# A helical minibinder against a FlgN family protein

The binder covered a long, mostly helical face of the FlgN family protein from Cellulosilyticum lentocellum. That surface ran from a patch of leucine, isoleucine and methionine side chains, through a largely nonpolar middle, to a stretch of helix rich in lysine and arginine.

Target sequence: MRRELLEKLLELTKRQEQSIMQSEIDEVINLLEEKQRVMDEIDELNKREHKELSDEEKAILASIQELDEKNRKQFNLELENTKEELRKMRQFKQRDDYYTNPYSQTQEEGLFIDKK

Starting binder, 63 residues: SKLKELAEELQSVKARASEGESSEEVEIKVRELKVELKEVILEWFEGPFEWVRKMLGGEPENQ

Folding the sequences together gives this model.
């Protein structure tokens, strides 16, 4: 039934929240794939049965929507944190290279003095 | 797929990090691969988000 599939989708979305908080990237990917399969199953059911959403089904979908948005924001935060770490590492490397070599890289080449 | 390729490359770089290569360069490469991987994963969040929006308000069955 459609309601049971929607409840499964909500359960998967709750598991996805946990996997994001635990930084389990492989599990995040697996859950996204599993959610797609459940959504495809619901889409196939909808083609065979043209039923309006019940109030309960709408409530489940609203819960999924809210949690999907929360999960997306949290994952984006993790991405931005990783980008910030990368920027800091590159800035440290750039500053280290500059301090080590910026003023000694141009040793003035002395005049060729050639005794012929 | 792109996700699988990136995940495998990340694992390979991490494995080599314990072998004593320049840790600064390796740490940077690990972060670069993590950024790429997470950017692709973030795109995958759009599918379920859009699907739910269609279910709630974008798919009237009326004609």
């Amino acid at each position: 039934m459609r309601r049971e599939l929607l409840e499964k989708l909500l359960e998967l979305t709750k598991r996805q929240e946990q996997s994001i908080m635990q930084s389990e990237i492989d599990e995040v990917i697996n859950l996204l794939e599993e959610k797609q399969r459940v959504m495809d199953e619901i889409d196939e059911l909808n083609k065979r049965e043209h039923k309006e959403l019940s109030d309960e089904e709408k409530a489940i979908l609203a819960s999924i929507q809210e949690l999907d948005e929360k999960n997306r924001k949290q994952f984006n935060l993790e991405l931005e944190n990783t980008k910030e770490e990368l920027r800091k590492m590159r800035q440290f490397k750039q500053r280290d290279d500059y301090y080590t070599n910026p003023y000694s890289q141009t040793q003035e080449e002395g005049l060729f003095i050639d005794k012929k | 797929s792109k996700l699988k390729e990136l995940a495998e490359e990340l694992q390979s770089v991490k494995a080599r990090a314990s072998e004593g290569e320049s840790s600064e360069e390796v740490e940077i490469k690990v972060r670069e691969l993590k950024v790429e991987l997470k950017e692709v994963i973030l795109e995958w969040f759009e599918g379920p988000f859009e699907w739910v929006r269609k279910m709630l308000g974008g798919e009237p069955e009326n004609q």

All structures and binding outcomes here were computed, and none was measured. In each round a script made several replacements in the template, meaning the best design so far, so an outcome belongs to the whole set. Replacements are always in the binder, and residues of the target are marked as such.

## Along the binder's second helix

Round 1 assessed Glu32→Asp + Leu42→Phe + Trp51→Arg, and the binder was predicted to underperform the template by a wide margin. Trp51 had rested against target Leu9, Met39 and Ile42 and hydrogen-bonded to target Asp43. Arginine stayed against target Met39 and formed salt bridges with target Asp40 and Asp43, but left the other nonpolar partners. Asp32 kept the bridge to target Arg90 while losing target Leu86, and Phe42 added target Arg72. The new charge pairs apparently did not make up for the lost packing.

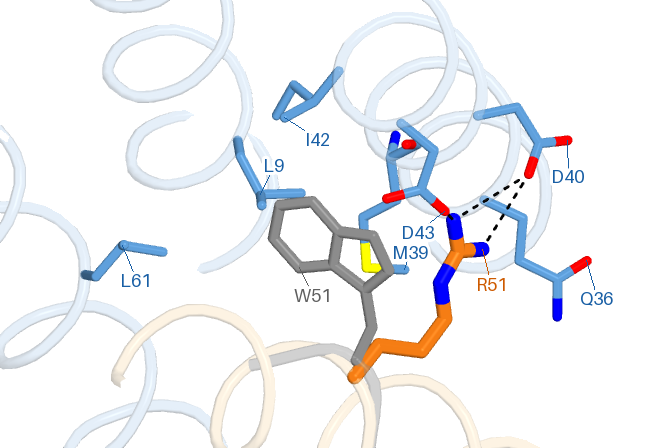
Trp51→Arg near target Leu9, Met39, Asp40, Ile42 and Asp43, with the old side chain gray, the new one orange and target residues blue. These views use one predicted model apiece and draw its polar contacts as dashes; the discussion ignores those that don't recur across predictions.

In round 2, the Val35→Asp + Phe45→Gln variant was modelled as associating far less readily than the template. The Phe45 ring had sat in a central pocket lined by target Gln16, Ile20, Val28, Asn71, Arg72 and Phe75, whereas glutamine reached only target Leu32. Position 35 traded target Thr82 and Lys83 for Leu86. Both replacements put polar groups where nonpolar ones had packed, probably at a cost in shedding water.

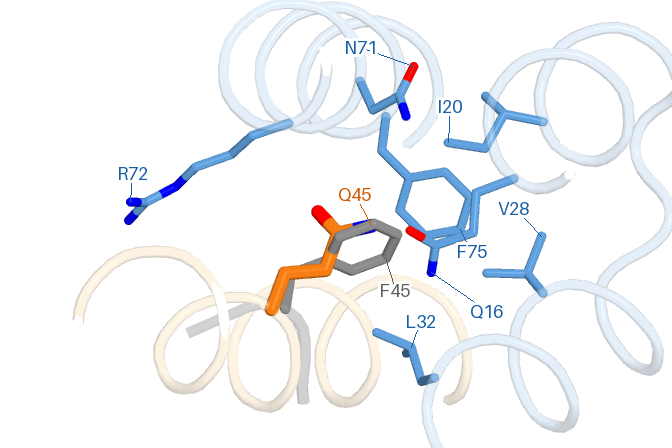
Phe45→Gln among target Gln16, Ile20, Leu32, Arg72 and Phe75.

Given Glu32→Leu + Lys38→Arg in round 3, predicted binding dropped sharply. Leu32 still touched target Leu86 but had no charge to pair with target Arg90. Arg38 kept the lysine's hydrogen bond to target Thr82 and its contacts with target Ile25 and Phe75, yet lost target Leu79. Either loss could have mattered.

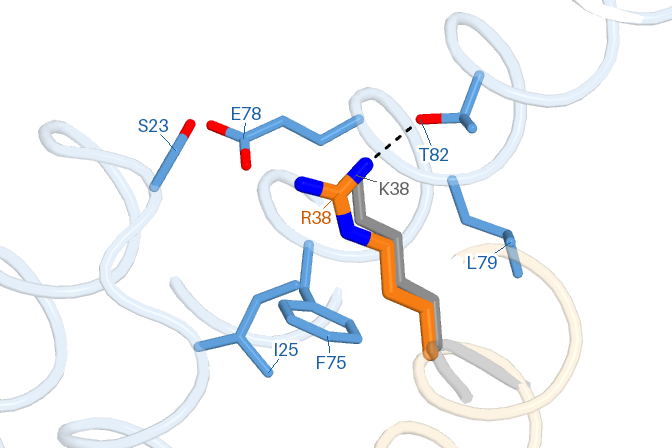
Lys38→Arg beside target Ile25, Phe75, Leu79 and Thr82.

For round 4, the calculation placed Glu24→Asp + Glu61→Gln about level with the template, which was retained. The shorter Asp24 no longer lay against target Lys93 and remained near the like charge of target Asp96. Position 61, in a loop, had no lasting contact before or after. The packing at position 24 seemed to matter little.

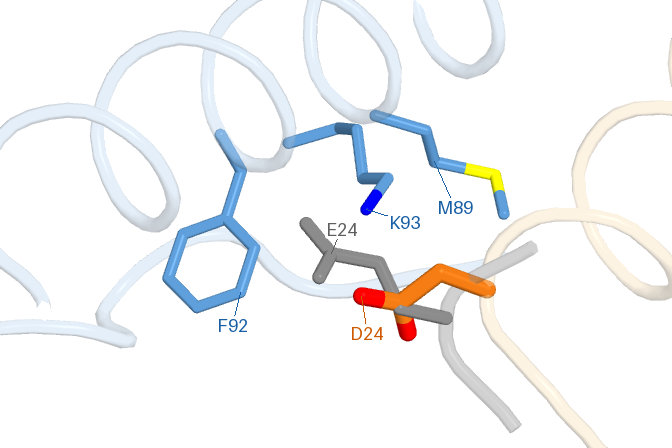
Glu24→Asp with target Met89, Phe92 and Lys93.

## The central pocket and its rims

Round 5 brought Phe45→Glu + Val52→Asn, which was expected to weaken binding. Glu45 hydrogen-bonded to target Gln16 and touched target Leu32, in place of the ring's broad packing. Asn52 gained a hydrogen bond to the backbone of target Leu61 but lost the valine's contact with target Gln65. Hydrogen bonds looked like a poor exchange for buried nonpolar surface.

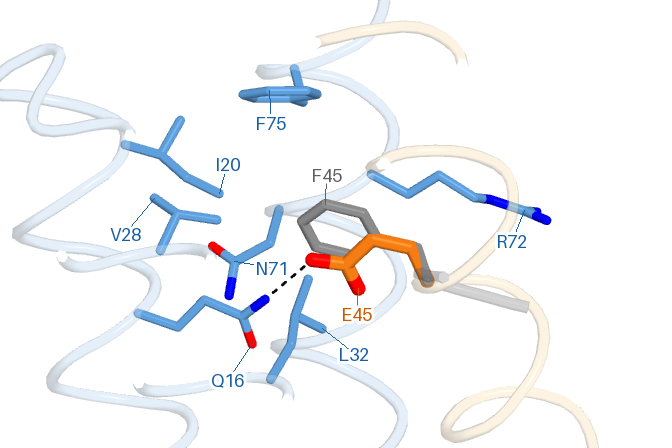
Phe45→Glu among target Gln16, Ile20, Leu32 and Phe75.

Round 6 assessed Lys4→Arg + Phe49→Met, and the binder outperformed the template in the prediction. Lys4, on the first helix, had lacked a steady partner, while arginine formed a salt bridge with target Glu33. Phe49 had only grazed target Asp68, Glu69 and Arg72, and methionine settled against them, perhaps because a flexible chain follows that surface better than a rigid ring. Either change may have helped, and this design became the template.

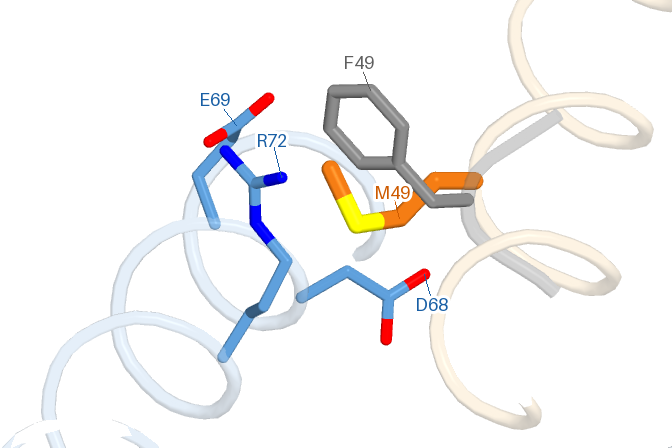
Phe49→Met beside target Asp68, Glu69 and Arg72.

The Leu3→Ala + Pro60→Tyr variant of round 7 was predicted to associate more readily than the template. Ala3 touched target Ile29 as leucine had, and binder Arg4 and Trp44 now reached that residue too. The smaller side chain may have made room for them, although contacts with target Lys35 and Met89 were lost elsewhere. Position 60 stayed without a stable partner, so contacts could not explain any part it played. Both replacements were carried forward.

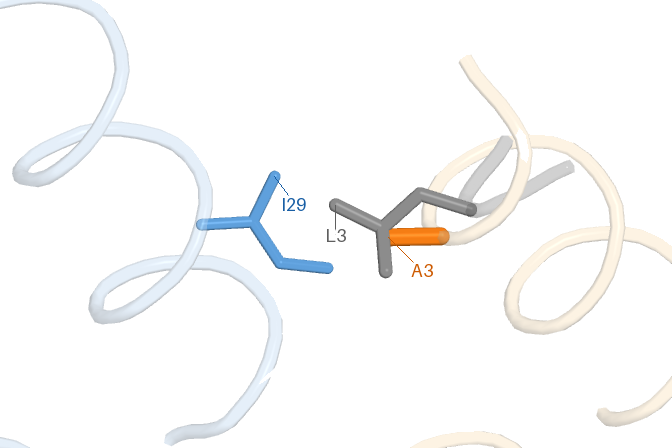
Leu3→Ala next to target Ile29.

With Glu24→Asp + Phe45→Tyr + Met49→Phe in round 8, computed binding dropped. Tyr45 kept target Gln16 and Arg72 and picked up Leu32, but lost target Ile20 and Phe75, perhaps because its hydroxyl was hard to accommodate. Restoring phenylalanine at 49 loosened the contact with target Asp68, Glu69 and Arg72. Asp24 drifted off the target, but its tolerance in round 4 made the other replacements likelier causes.

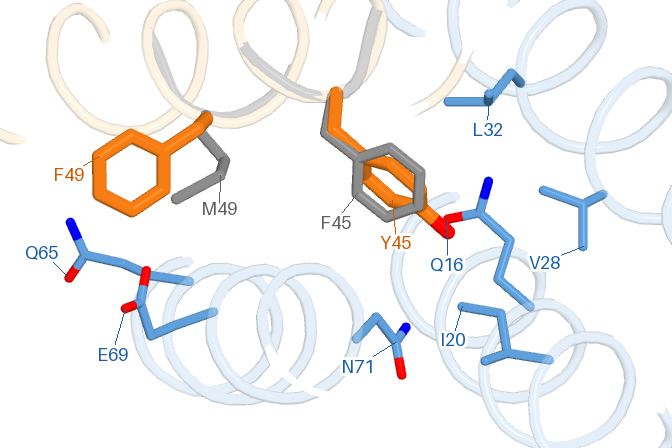
Phe45→Tyr + Met49→Phe with target Gln16, Ile20, Leu32, Gln65 and Glu69.

Modelling of Arg4→Val + Glu25→Asp + Phe45→Tyr in round 9 placed it below the template. Valine could make neither the arginine's salt bridge with target Glu33 nor its hydrogen bond to target Asn30. Asp25 still paired with target Lys93, without the glutamate's packing. Tyr45 lost target Ile20 again, this time along with target Arg72. That recurrence suggested a poorer fit for tyrosine, though it was never tried alone.

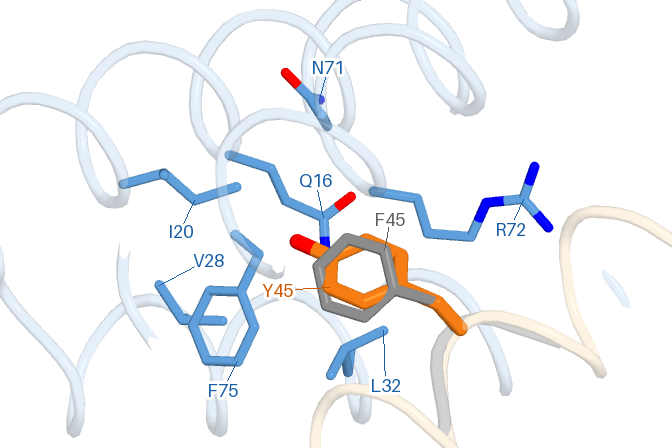
Phe45→Tyr among target Gln16, Ile20, Leu32, Arg72 and Phe75.

## The target's basic helix and the Ile29 patch

In round 10, Ala3→Glu + Glu39→Lys + Glu59→Ser was expected to weaken binding. Lys39 still leaned on target Leu79, but reversing the charge removed the salt bridge with target Lys83. Glu3 kept the contact with target Ile29, setting an acid against a nonpolar side chain, and position 59 had no steady partner in either form. Either new charge could have been unfavorable.

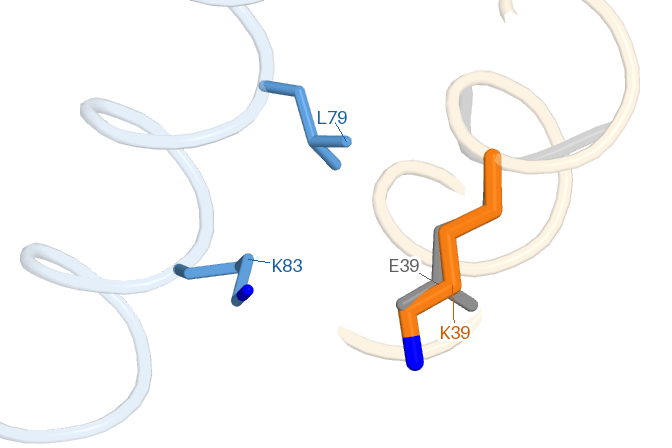
Glu39→Lys beside target Leu79 and Lys83.

Round 11 assessed Glu32→Pro + Ile41→Met + Leu42→Gln, and the binder was computed to fall far short of the template. Pro32 lost both target Leu86 and Arg90, and nearby binder Ile28, Arg31 and Val35 also shed contacts. Proline lacks the backbone NH that a helix relies on, so it may have disturbed this stretch. Met41 kept target Ile29 and Phe75, while Gln42 left Phe75 to touch target Arg72 and hydrogen-bond to target Asn76.

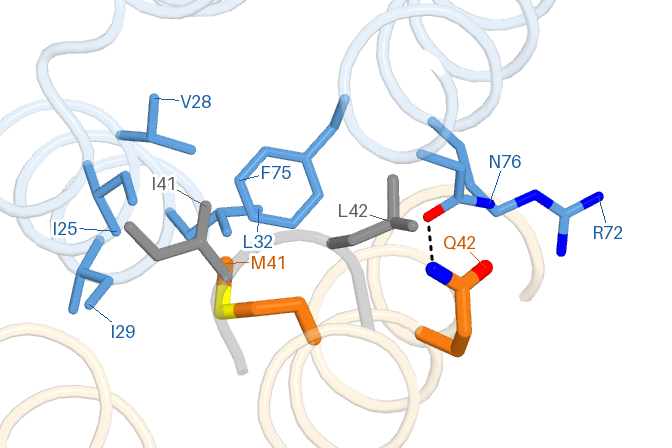
Ile41→Met + Leu42→Gln with target Ile29, Arg72, Phe75 and Asn76.

The round 12 variant, Val35→Glu + Leu37→Phe + Leu56→Met, was predicted to associate much less readily than the template. Glu35 touched target Lys83 but lost target Thr82. Phe37 added target Ile29 to its contact with target Ile25, while binder Arg4 lost its hold on target Ile29 and Asn30. Met56 stayed on target Leu61 and exchanged target Lys58 for Ala62. An acid at 35 was a plausible cause, as in round 2, but so was crowding by the new ring.

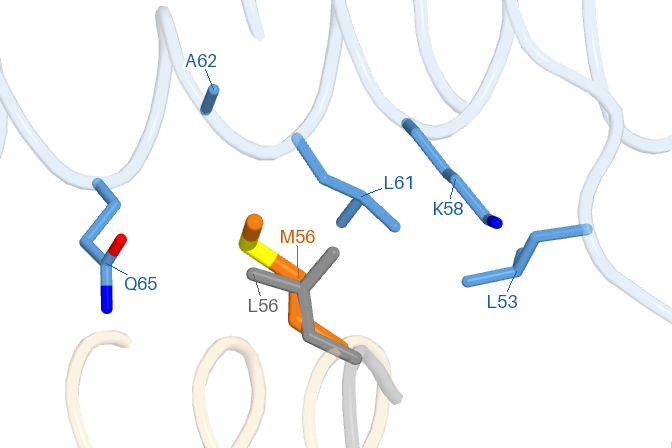
Leu56→Met near target Leu53, Lys58, Leu61 and Ala62.

Given Ala3→Trp + Glu27→Gln in round 13, predicted binding stayed about level, and the template was kept. Despite its bulk, tryptophan touched only target Ile29, as alanine had. Position 27 merely brushed target Met89 either way. Binder Arg4 again lost target Ile29 and Asn30, while binder Ile28 gained target Arg90. Position 3 apparently did not have to be small.

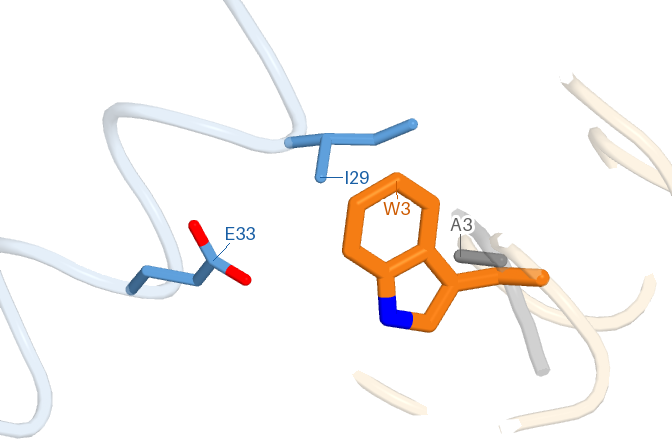
Ala3→Trp beside target Ile29 and Glu33.

The expectation for Glu32→Arg + Ile41→Thr, in round 14, was weaker binding. Arg32 kept target Leu86 but put a positive charge beside target Arg90, where the salt bridge had been. Thr41 stayed on target Phe75 and shifted from target Ile29 to Ile25. Losing the charge pair was a likely contributor, possibly along with the more polar side chain at 41.

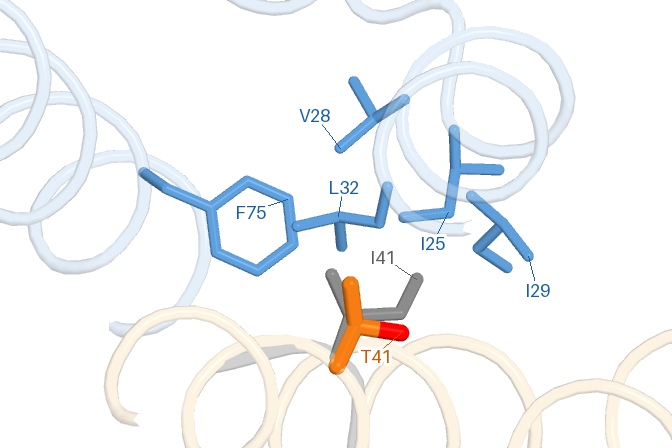
Ile41→Thr among target Ile25, Ile29 and Phe75.

## Target Phe75 and the surface to either side

Round 15 assessed Glu24→Thr + Glu39→Met + Leu42→Arg, and the binder was modelled as performing like the template, which stayed in place. Thr24 kept target Lys93 without placing an acid near target Asp96. Binder Met39 held target Leu79 but gave up the bridge to target Lys83. Arg42 retained target Phe75 and Asn76 and added Leu79, though its charge approached that same lysine. Its long aliphatic stem may have stood in for leucine, with gains and losses across the set roughly cancelling.

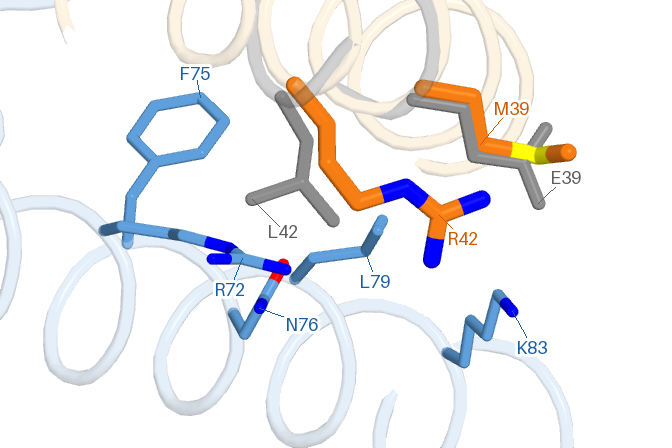
Leu42→Arg + Glu39→Met with target Phe75, Asn76, Leu79 and Lys83.

In round 16, the calculation placed Arg31→Val + Phe45→Met + Leu56→Ala above the template. Met45 kept target Arg72 and Phe75 and exchanged target Gln16 and Ile20 for Leu32 and Asn71, suggesting that the pocket needed nonpolar character more than a ring. Val31 held target Leu86 and Met89 and added Glu85. Ala56 gave up the leucine's packing against target Lys58 and Leu61, only skimming target Leu53 and Leu61. The separate contributions were unresolved, and all three replacements were kept.

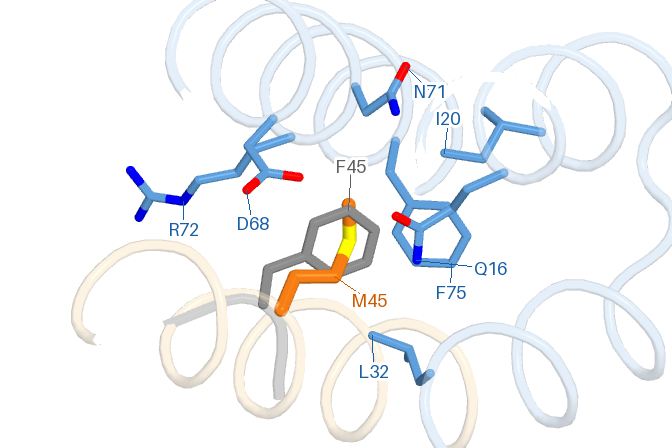
Phe45→Met among target Ile20, Leu32, Asn71, Arg72 and Phe75.

## The whole interface

The round 16 design was the best overall, with a confidently modelled interface and far better predicted binding than the start. It carried Leu3→Ala + Lys4→Arg + Arg31→Val + Phe45→Met + Phe49→Met + Leu56→Ala + Pro60→Tyr.

Final sequence: SKARELAEELQSVKARASEGESSEEVEIKVVELKVELKEVILEWMEGPMEWVRKMAGGEYENQ

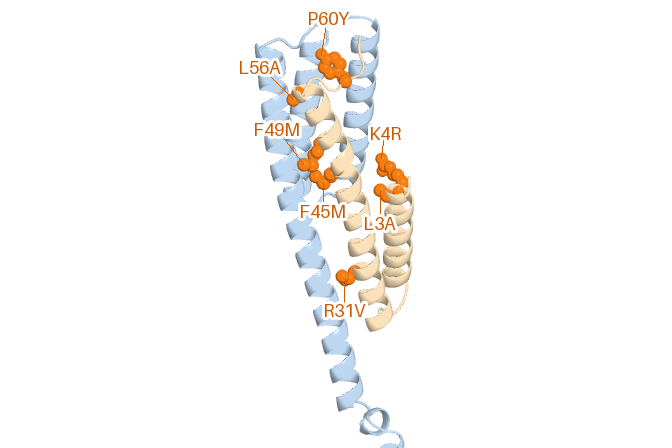
The final complex, with the target pale blue, the binder pale orange and side chains that differ from the start as orange spheres.

Because replacements came in sets, the preferences at single positions are inferences. The predictions favored a nonpolar stripe along the binder's second helix: valine at 35, isoleucine at 41, methionine or phenylalanine at 45 by target Phe75, methionine at 49, and Trp51 and Val52 on the patch around target Met39 and Leu61. Binder Ile28, Trp44 and Met55 also packed against the target but were never varied.

Beside that stripe, the favored designs paired binder Glu32 with target Arg90, binder Arg4 with target Glu33, and binder Lys38 with target Thr82. Position 24 tolerated change, position 3 accepted small or large nonpolar side chains, and the salt bridge from Glu39 could be spared in one combination. The predictions argued against polar side chains or tyrosine at 45, acids at 35, lysine at 39, arginine at 51, and aspartate, leucine, proline or arginine in place of Glu32.